Q: The target is a PIN domain-containing protein: MSLLLDTHVILWWLTDDPALGADLRDRLDHDPDVYVSSASIWEIAMKQASGKLAGPADLPERVVGSGFLPLPIDARHTIEAARLPSIHRDPFDRILVAQARCEELTLVTRDPYCLRYDVAVLEL

The starting binder is a nanobody: QVQLVESGGALVQPGGSLRLSCAASGFTSGLSYMRWYRQAPGKEREWVAGIRGEKGIISYEDSVKGRFTISRDDARNTVYLQMNSLKPEDTAVYYCAKLEILPGFGYTWYWGQGTQVTVSS

Folding the sequences together gives this model.
Amino acid sequence: MSLLLDTHVILWWLTDDPALGADLRDRLDHDPDVYVSSASIWEIAMKQASGKLAGPADLPERVVGSGFLPLPIDARHTIEAARLPSIHRDPFDRILVAQARCEELTLVTRDPYCLRYDVAVLEL
Amino acid sequence: QVQLVESGGALVQPGGSLRLSCAASGFTSGLSYMRWYRQAPGKEREWVAGIRGEKGIISYEDSVKGRFTISRDDARNTVYLQMNSLKPEDTAVYYCAKLEILPGFGYTWYWGQGTQVTVSS
């Protein structure tokens, strides 16, 4: 089972936030097939630029250097995201759901709206 | 011009030890994202161990935990797999793999040619 992290989970992992939980942190550290999306990198960078996310200026670069597998956005992902039911309005979360569906990944998230899509979810 | 070359595979008795080496050349990213895989006859290639990221986070497949140790020597651009308490089921071709992150957040895997490890009496 291959995992795709939502943006909050990536941030909790990078900052050693206890919200991640010890069991999930251990899973993420030891699982070879954990992905991070360029959508999450964009979300982090955009929130820092607008002053909505505090942290080191190089936080997007730290996601790139995290050692998780990179997942770029391609045309299939964007088309899928546009056609998802209107359950979730956030374009970043819609891209993540779409990528998880297209690539058959399990989305790791605390967001209950993601559970309403036809996608495998590992809920925090 | 990038290359991974494994060495150190041999025939050993059960309970024995081997150290595999993977020499990396031509990469500008150093030894980030290094893995060992193995493939036994008639089976799918399976992940064994990895070092990932700038922090060098190490992980192992469950069946080798406590027996195998992955390490890297940045000065020699070499990754090692120390294999102790070897069992017949460890018999396989062992492959070194490196992930390179490409511009645009793409990636590609580079593979070595493999080195044979045989554990039998």

How does it sit?

A: All structures and outcomes here are model predictions, untested by experiment. Numbering runs sequentially along each chain. In the binder's CDR3, Phe105 nestles among target Val36, Ser37, Ser38, Ile41, Val64, Pro70 and Leu71. Binder Tyr33 and Arg35 in CDR1 and Arg52 in CDR2 hydrogen-bond to the target backbone at Gly67, Pro32 and Leu28, respectively. This design is our initial parent sequence.

Q: Would R35I likely compromise the binder's hold?

A: Yes, severely, by prediction. Binder Arg35 rests against target Pro32 and bonds to its backbone. Isoleucine's side chain cannot donate that hydrogen bond, which may be why the mutant has no reliable placement.

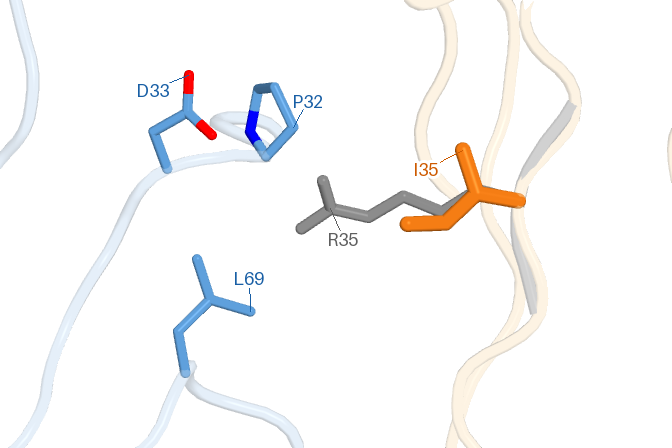
R35I is overlaid on the parent's pose, with the old side chain gray, the new one orange, and target Pro32, Asp33 and Leu69 blue. Only one of the repeated predictions is pictured each time, with dashes for its possible hydrogen bonds; a bond that most other predictions lack is treated as absent in the text.

Q: Is E54N/Y107W harmful or helpful to the complex?

A: Very harmful, as modelled. In the parent sequence, Glu54 in CDR2 grazes target Gly65, and Tyr107 in CDR3 leans on target Pro70. The mutant's position is uncertain, and either change could be responsible.

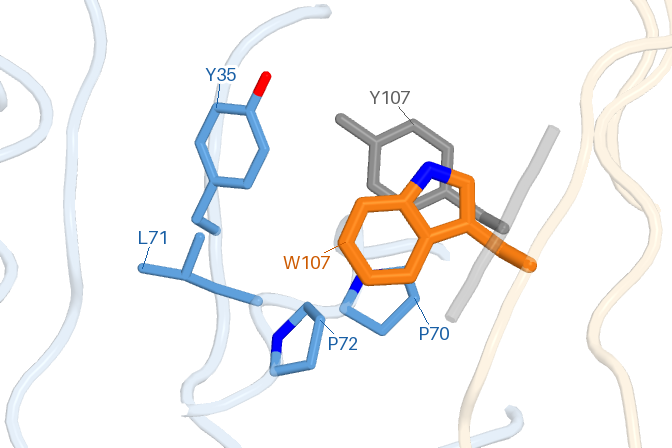
Y107W is shown with target Tyr35, Pro70, Leu71 and Pro72.

Q: Does R52N give better affinity than the parent sequence has?

A: No, far poorer predicted affinity. Binder Arg52 reaches the backbone of target Leu28 while lying against Gly67 and Phe68. Asparagine is probably too short to do both, and no clear binding arrangement emerges.

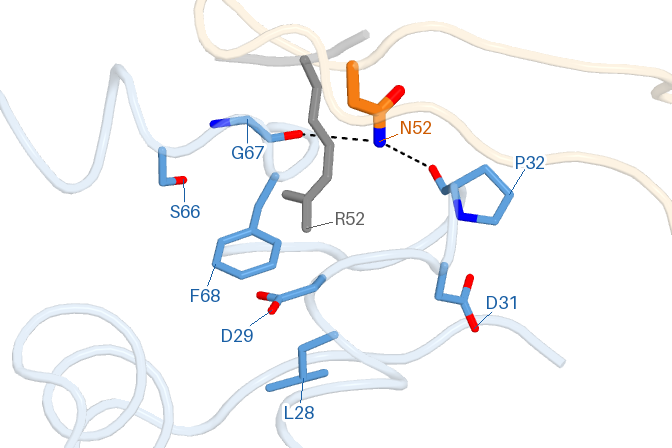
R52N appears near target Leu28, Gly67 and Phe68.

Q: Would Y107W alone loosen the hold?

A: Yes, it is expected to loosen greatly. Binder Tyr107 meets target Pro70, and the larger tryptophan may not fit there, though the mutant's contacts are uncertain. This change could account for the E54N/Y107W result by itself.

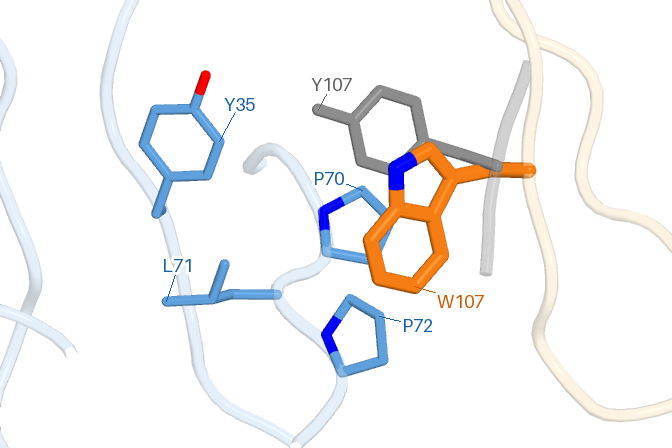
Y107W is overlaid on the parent's pose beside target Tyr35 and Pro70.

Q: Does G53T/S59Q harm or help the complex?

A: It is predicted to harm it. In the binder's CDR2, Gly53 skims target Gly65, Ser66 and Gly67, while Ser59 rests on target His30. Both replacements add bulk and might crowd these loops, but the mutant cannot be placed well enough to tell.

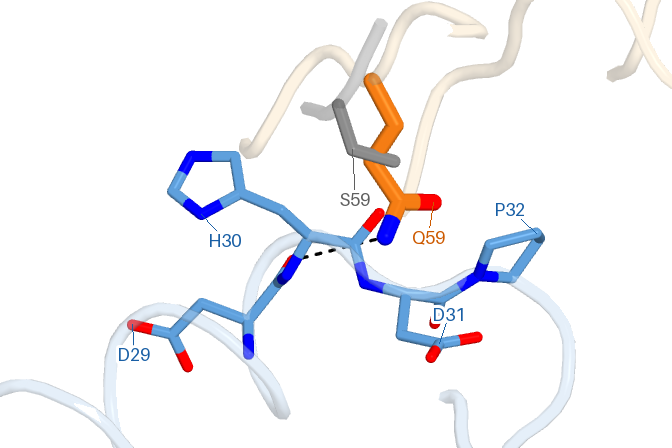
S59Q is shown with target Asp29, His30, Asp31 and Pro32.

Q: Does Y33Q/R52N/F105A improve affinity?

A: No, computed affinity is far poorer, with no dependable pose. The binder gives up the Tyr33 ring against target Gly67 to Leu69 and the Phe105 ring in its largely hydrophobic pocket. R52N was very damaging alone, however, so the cost of losing either ring is unknown.

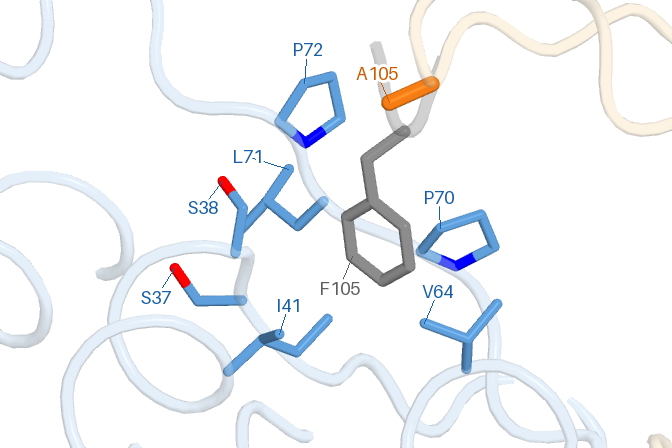
F105A is overlaid on the parent's pose among target Ile41, Val64, Pro70 and Leu71.

Q: Would S59Y/I101Y/W109F compromise the hold?

A: Yes, a weaker hold is predicted. Binder Ser59 contacts target His30. In CDR3, Ile101 brushes target Val64 and Pro70, and Trp109 brushes target Leu69. The new tyrosines may be too bulky, but the mutant's placement is unclear and no change can be singled out.

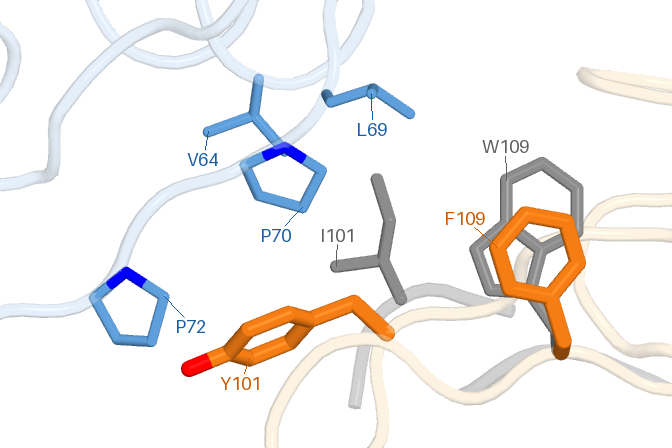
I101Y/W109F is overlaid on the parent's pose near target Val64, Leu69 and Pro70.

Q: Is G56A/L99R/F105W harmful or helpful?

A: Harmful, by prediction, and the binding geometry is unresolved. Binder Gly56 has no consistent target contact, while Leu99 and Phe105 both touch target Pro70. A charged arginine may suit that nonpolar surface poorly, or tryptophan may overfill the pocket.

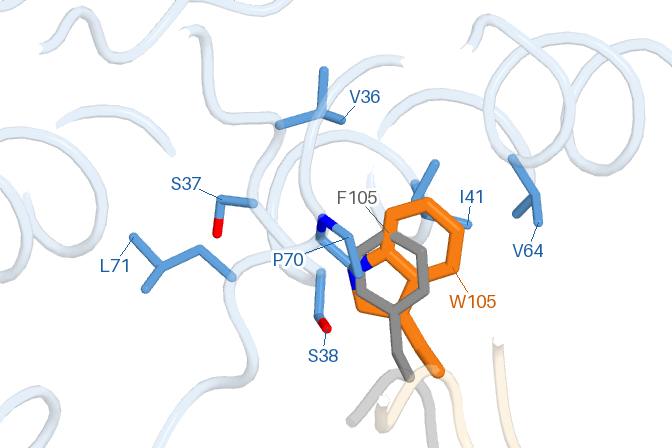
F105W is shown among target Val36, Ile41, Val64, Pro70 and Leu71.

Q: Does R52K/I58K give better affinity?

A: Yes, better predicted affinity, and it becomes the parent sequence. Binder Lys52 keeps arginine's bond to the target Leu28 backbone and its contacts with Gly67 and Phe68. Binder Lys58, like isoleucine, only grazes target His30. Nearby, binder Lys55 now touches target Trp13 and bonds to its backbone, although it also approaches the like-charged Arg25. The gain may come from CDR2 settling differently, through either change or both.

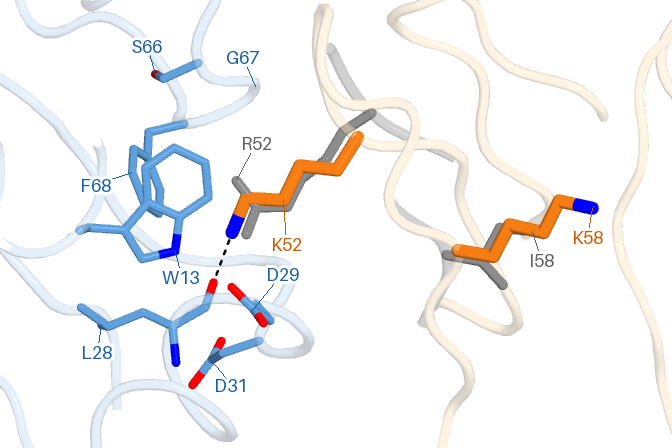
R52K/I58K is shown with target Trp13, Leu28, Gly67 and Phe68.

Q: Would R35L/G104R/G106A weaken the hold?

A: Yes, drastically in the model, leaving no trustworthy pose. Binder Gly104 and Gly106 lightly touch target Pro72, and larger residues could distort CDR3 around Phe105. Leucine at binder position 35, like isoleucine, cannot replace arginine's bond to target Pro32, a plausible cause that this mutant does not isolate.

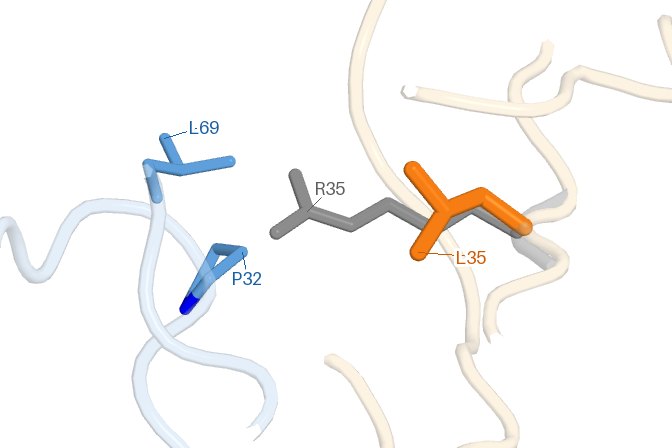
R35L is overlaid on the parent's pose beside target Pro32 and Leu69.

Q: Is Y33N/I101V/G106S harmful or helpful?

A: Helpful, as computed, so all three changes are carried forward. Binder Tyr33 bonds to the backbone of target Val64 and Gly67 in the parent sequence, whereas Asn33 scarcely reaches Gly67. Binder Val101 keeps target Pro70 but loses Val64, and Ser106 stays peripheral. Elsewhere, binder Leu99 gains target Leu69, and binder Lys52 trades target Phe68 for Asp29. These contacts do not readily explain the improvement.

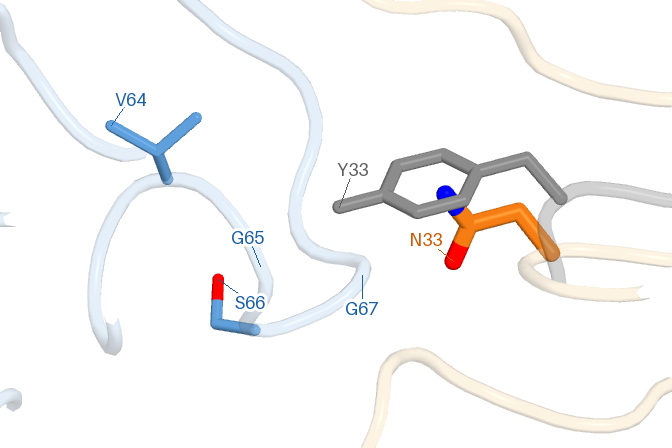
Y33N is shown beside target Val64, Gly65, Ser66 and Gly67.

Q: Does K55R improve on the parent sequence's affinity?

A: No, predicted affinity is about equal, so the binder keeps Lys55. Arginine preserves the salt bridge with target Asp16 and the contacts with Trp13, but loses the packing and backbone bond at Leu14. Either positive side chain seems to serve.

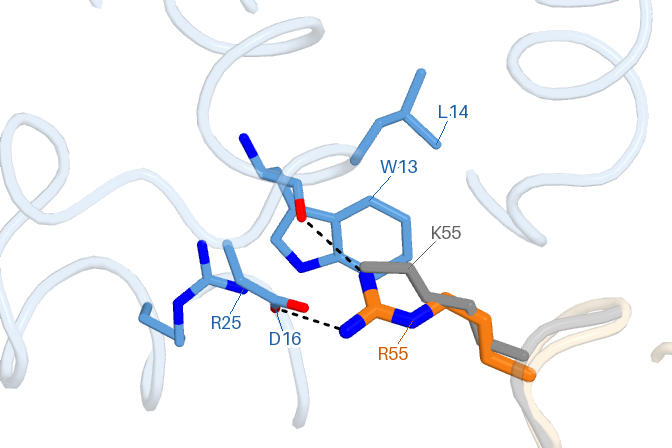
K55R appears with target Trp13, Leu14, Asp16 and Arg25.

Q: Would G53H likely compromise the hold?

A: Yes, the modelled hold is much weaker. Histidine, like glycine, only skims target Gly65 to Gly67, but its neighbours shift. Binder Glu54 loses the packing and backbone-to-backbone bond it now has with target Gly65, and binder Arg35 loses its packing against target Pro32. New contacts through binder Lys52 and Glu54 apparently do not compensate. Glycine probably lets CDR2 lie close to the target loop.

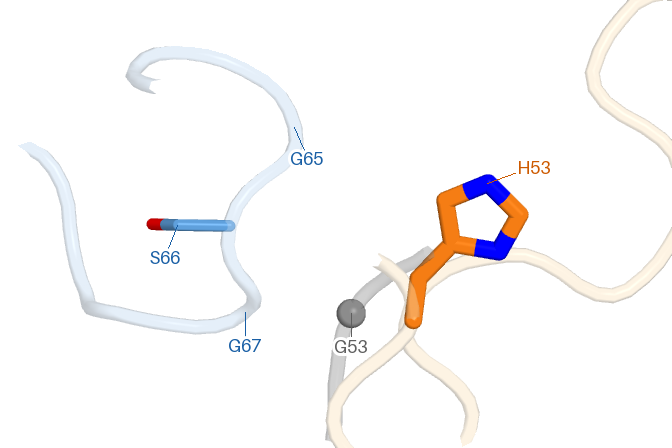
G53H is shown beside target Gly65, Ser66 and Gly67.

Q: Does K52E/S106Y harm or help?

A: It is predicted to do great harm, with no settled placement. Binder Lys52 bonds to the backbone of target Leu28 and Asp31 and lies against Asp29. Glutamate cannot donate those bonds and may be repelled by the aspartates. Tyrosine at binder position 106, near target Pro70 and Pro72, could also contribute.

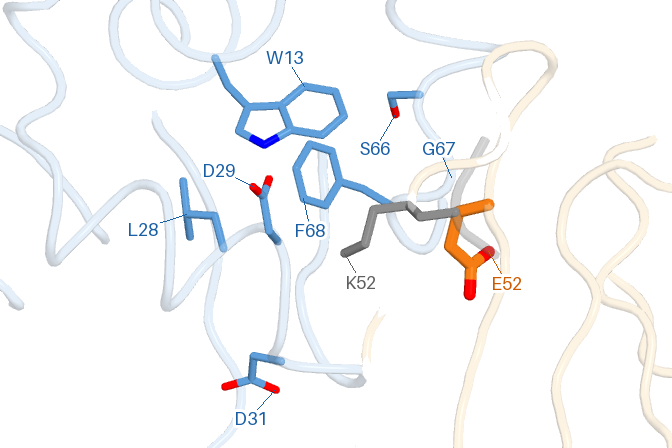
K52E is overlaid on the parent's pose near target Leu28, Asp29 and Asp31.

Q: Does W109F alone give better affinity?

A: Yes, far better predicted affinity, making this the parent sequence. Either ring only brushes target Leu69, and binder Lys52 loses its bond to target Leu28, so the contacts leave the gain unexplained. The poorer result for S59Y/I101Y/W109F may reflect its other changes or its different parent.

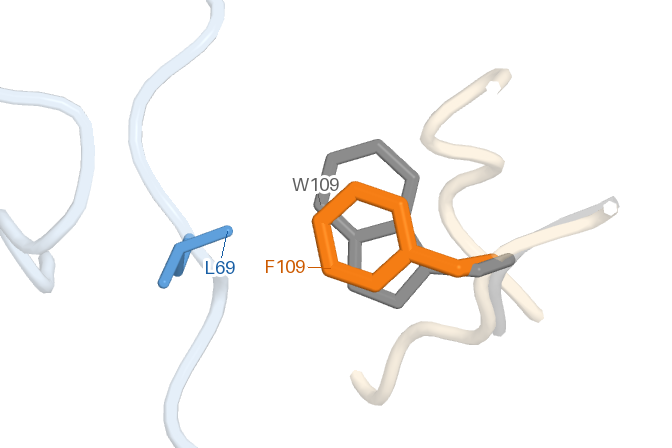
W109F is shown with target Leu69.

Q: Would Y107H compromise the hold?

A: Unlikely; the predicted hold stays about the same, and the binder retains Tyr107. Histidine still meets target Pro70 but gives up Leu69 and the packing and hydrogen bond with Tyr35. Binder Lys52 and Lys55 also lose bonds to the backbone of target Asp31 and Trp13. A modest ring against Pro70 may be enough.

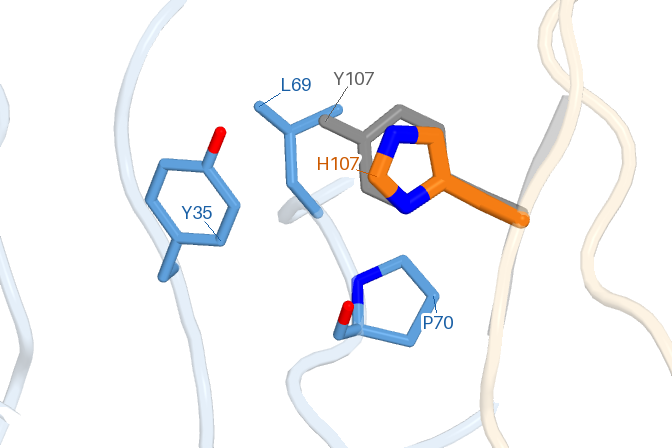
Y107H is shown with target Tyr35, Leu69 and Pro70.

Q: Which design comes out best overall?

A: The one carrying Y33N/R52K/I58K/I101V/G106S/W109F, predicted to bind far better than the start: QVQLVESGGALVQPGGSLRLSCAASGFTSGLSNMRWYRQAPGKEREWVAGIKGEKGIKSYEDSVKGRFTISRDDARNTVYLQMNSLKPEDTAVYYCAKLEVLPGFSYTFYWGQGTQVTVSS

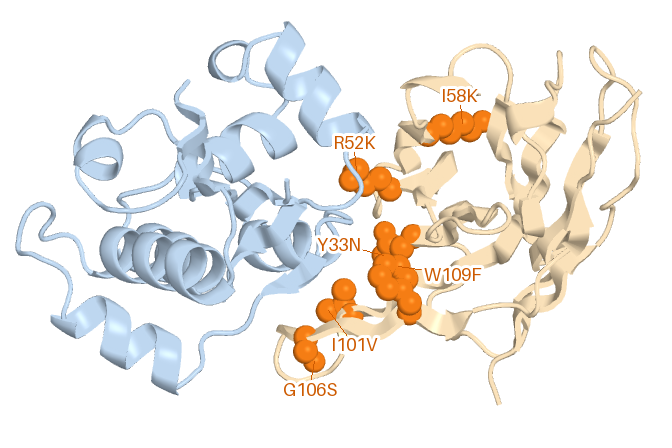
The whole complex shows the target in pale blue and the binder in pale orange, with side chains that differ from the start as orange spheres.

Q: What does this target want from a binder?

A: The predictions favor long, positive hydrogen-bond donors facing the target's acidic loop and exposed backbone: binder Arg35 at target Pro32, and Lys52 at target Asp31. Lysine or arginine at binder position 55 pairs with target Asp16, while framework Lys65 pairs with target Asp26. Binder Gly53 appears to let Glu54 meet the backbone of target Gly65.

In CDR3, they favor nonpolar contact around target Leu69 and Pro70, supplied by binder Leu99, Val101 and the pocket-filling Phe105, though none was changed alone. They also favor tyrosine or histidine at binder position 107 and phenylalanine over tryptophan at 109.

On the binder, they argue against aliphatic residues at 35, asparagine and probably glutamate at 52, bulk at 53, and tryptophan at 107.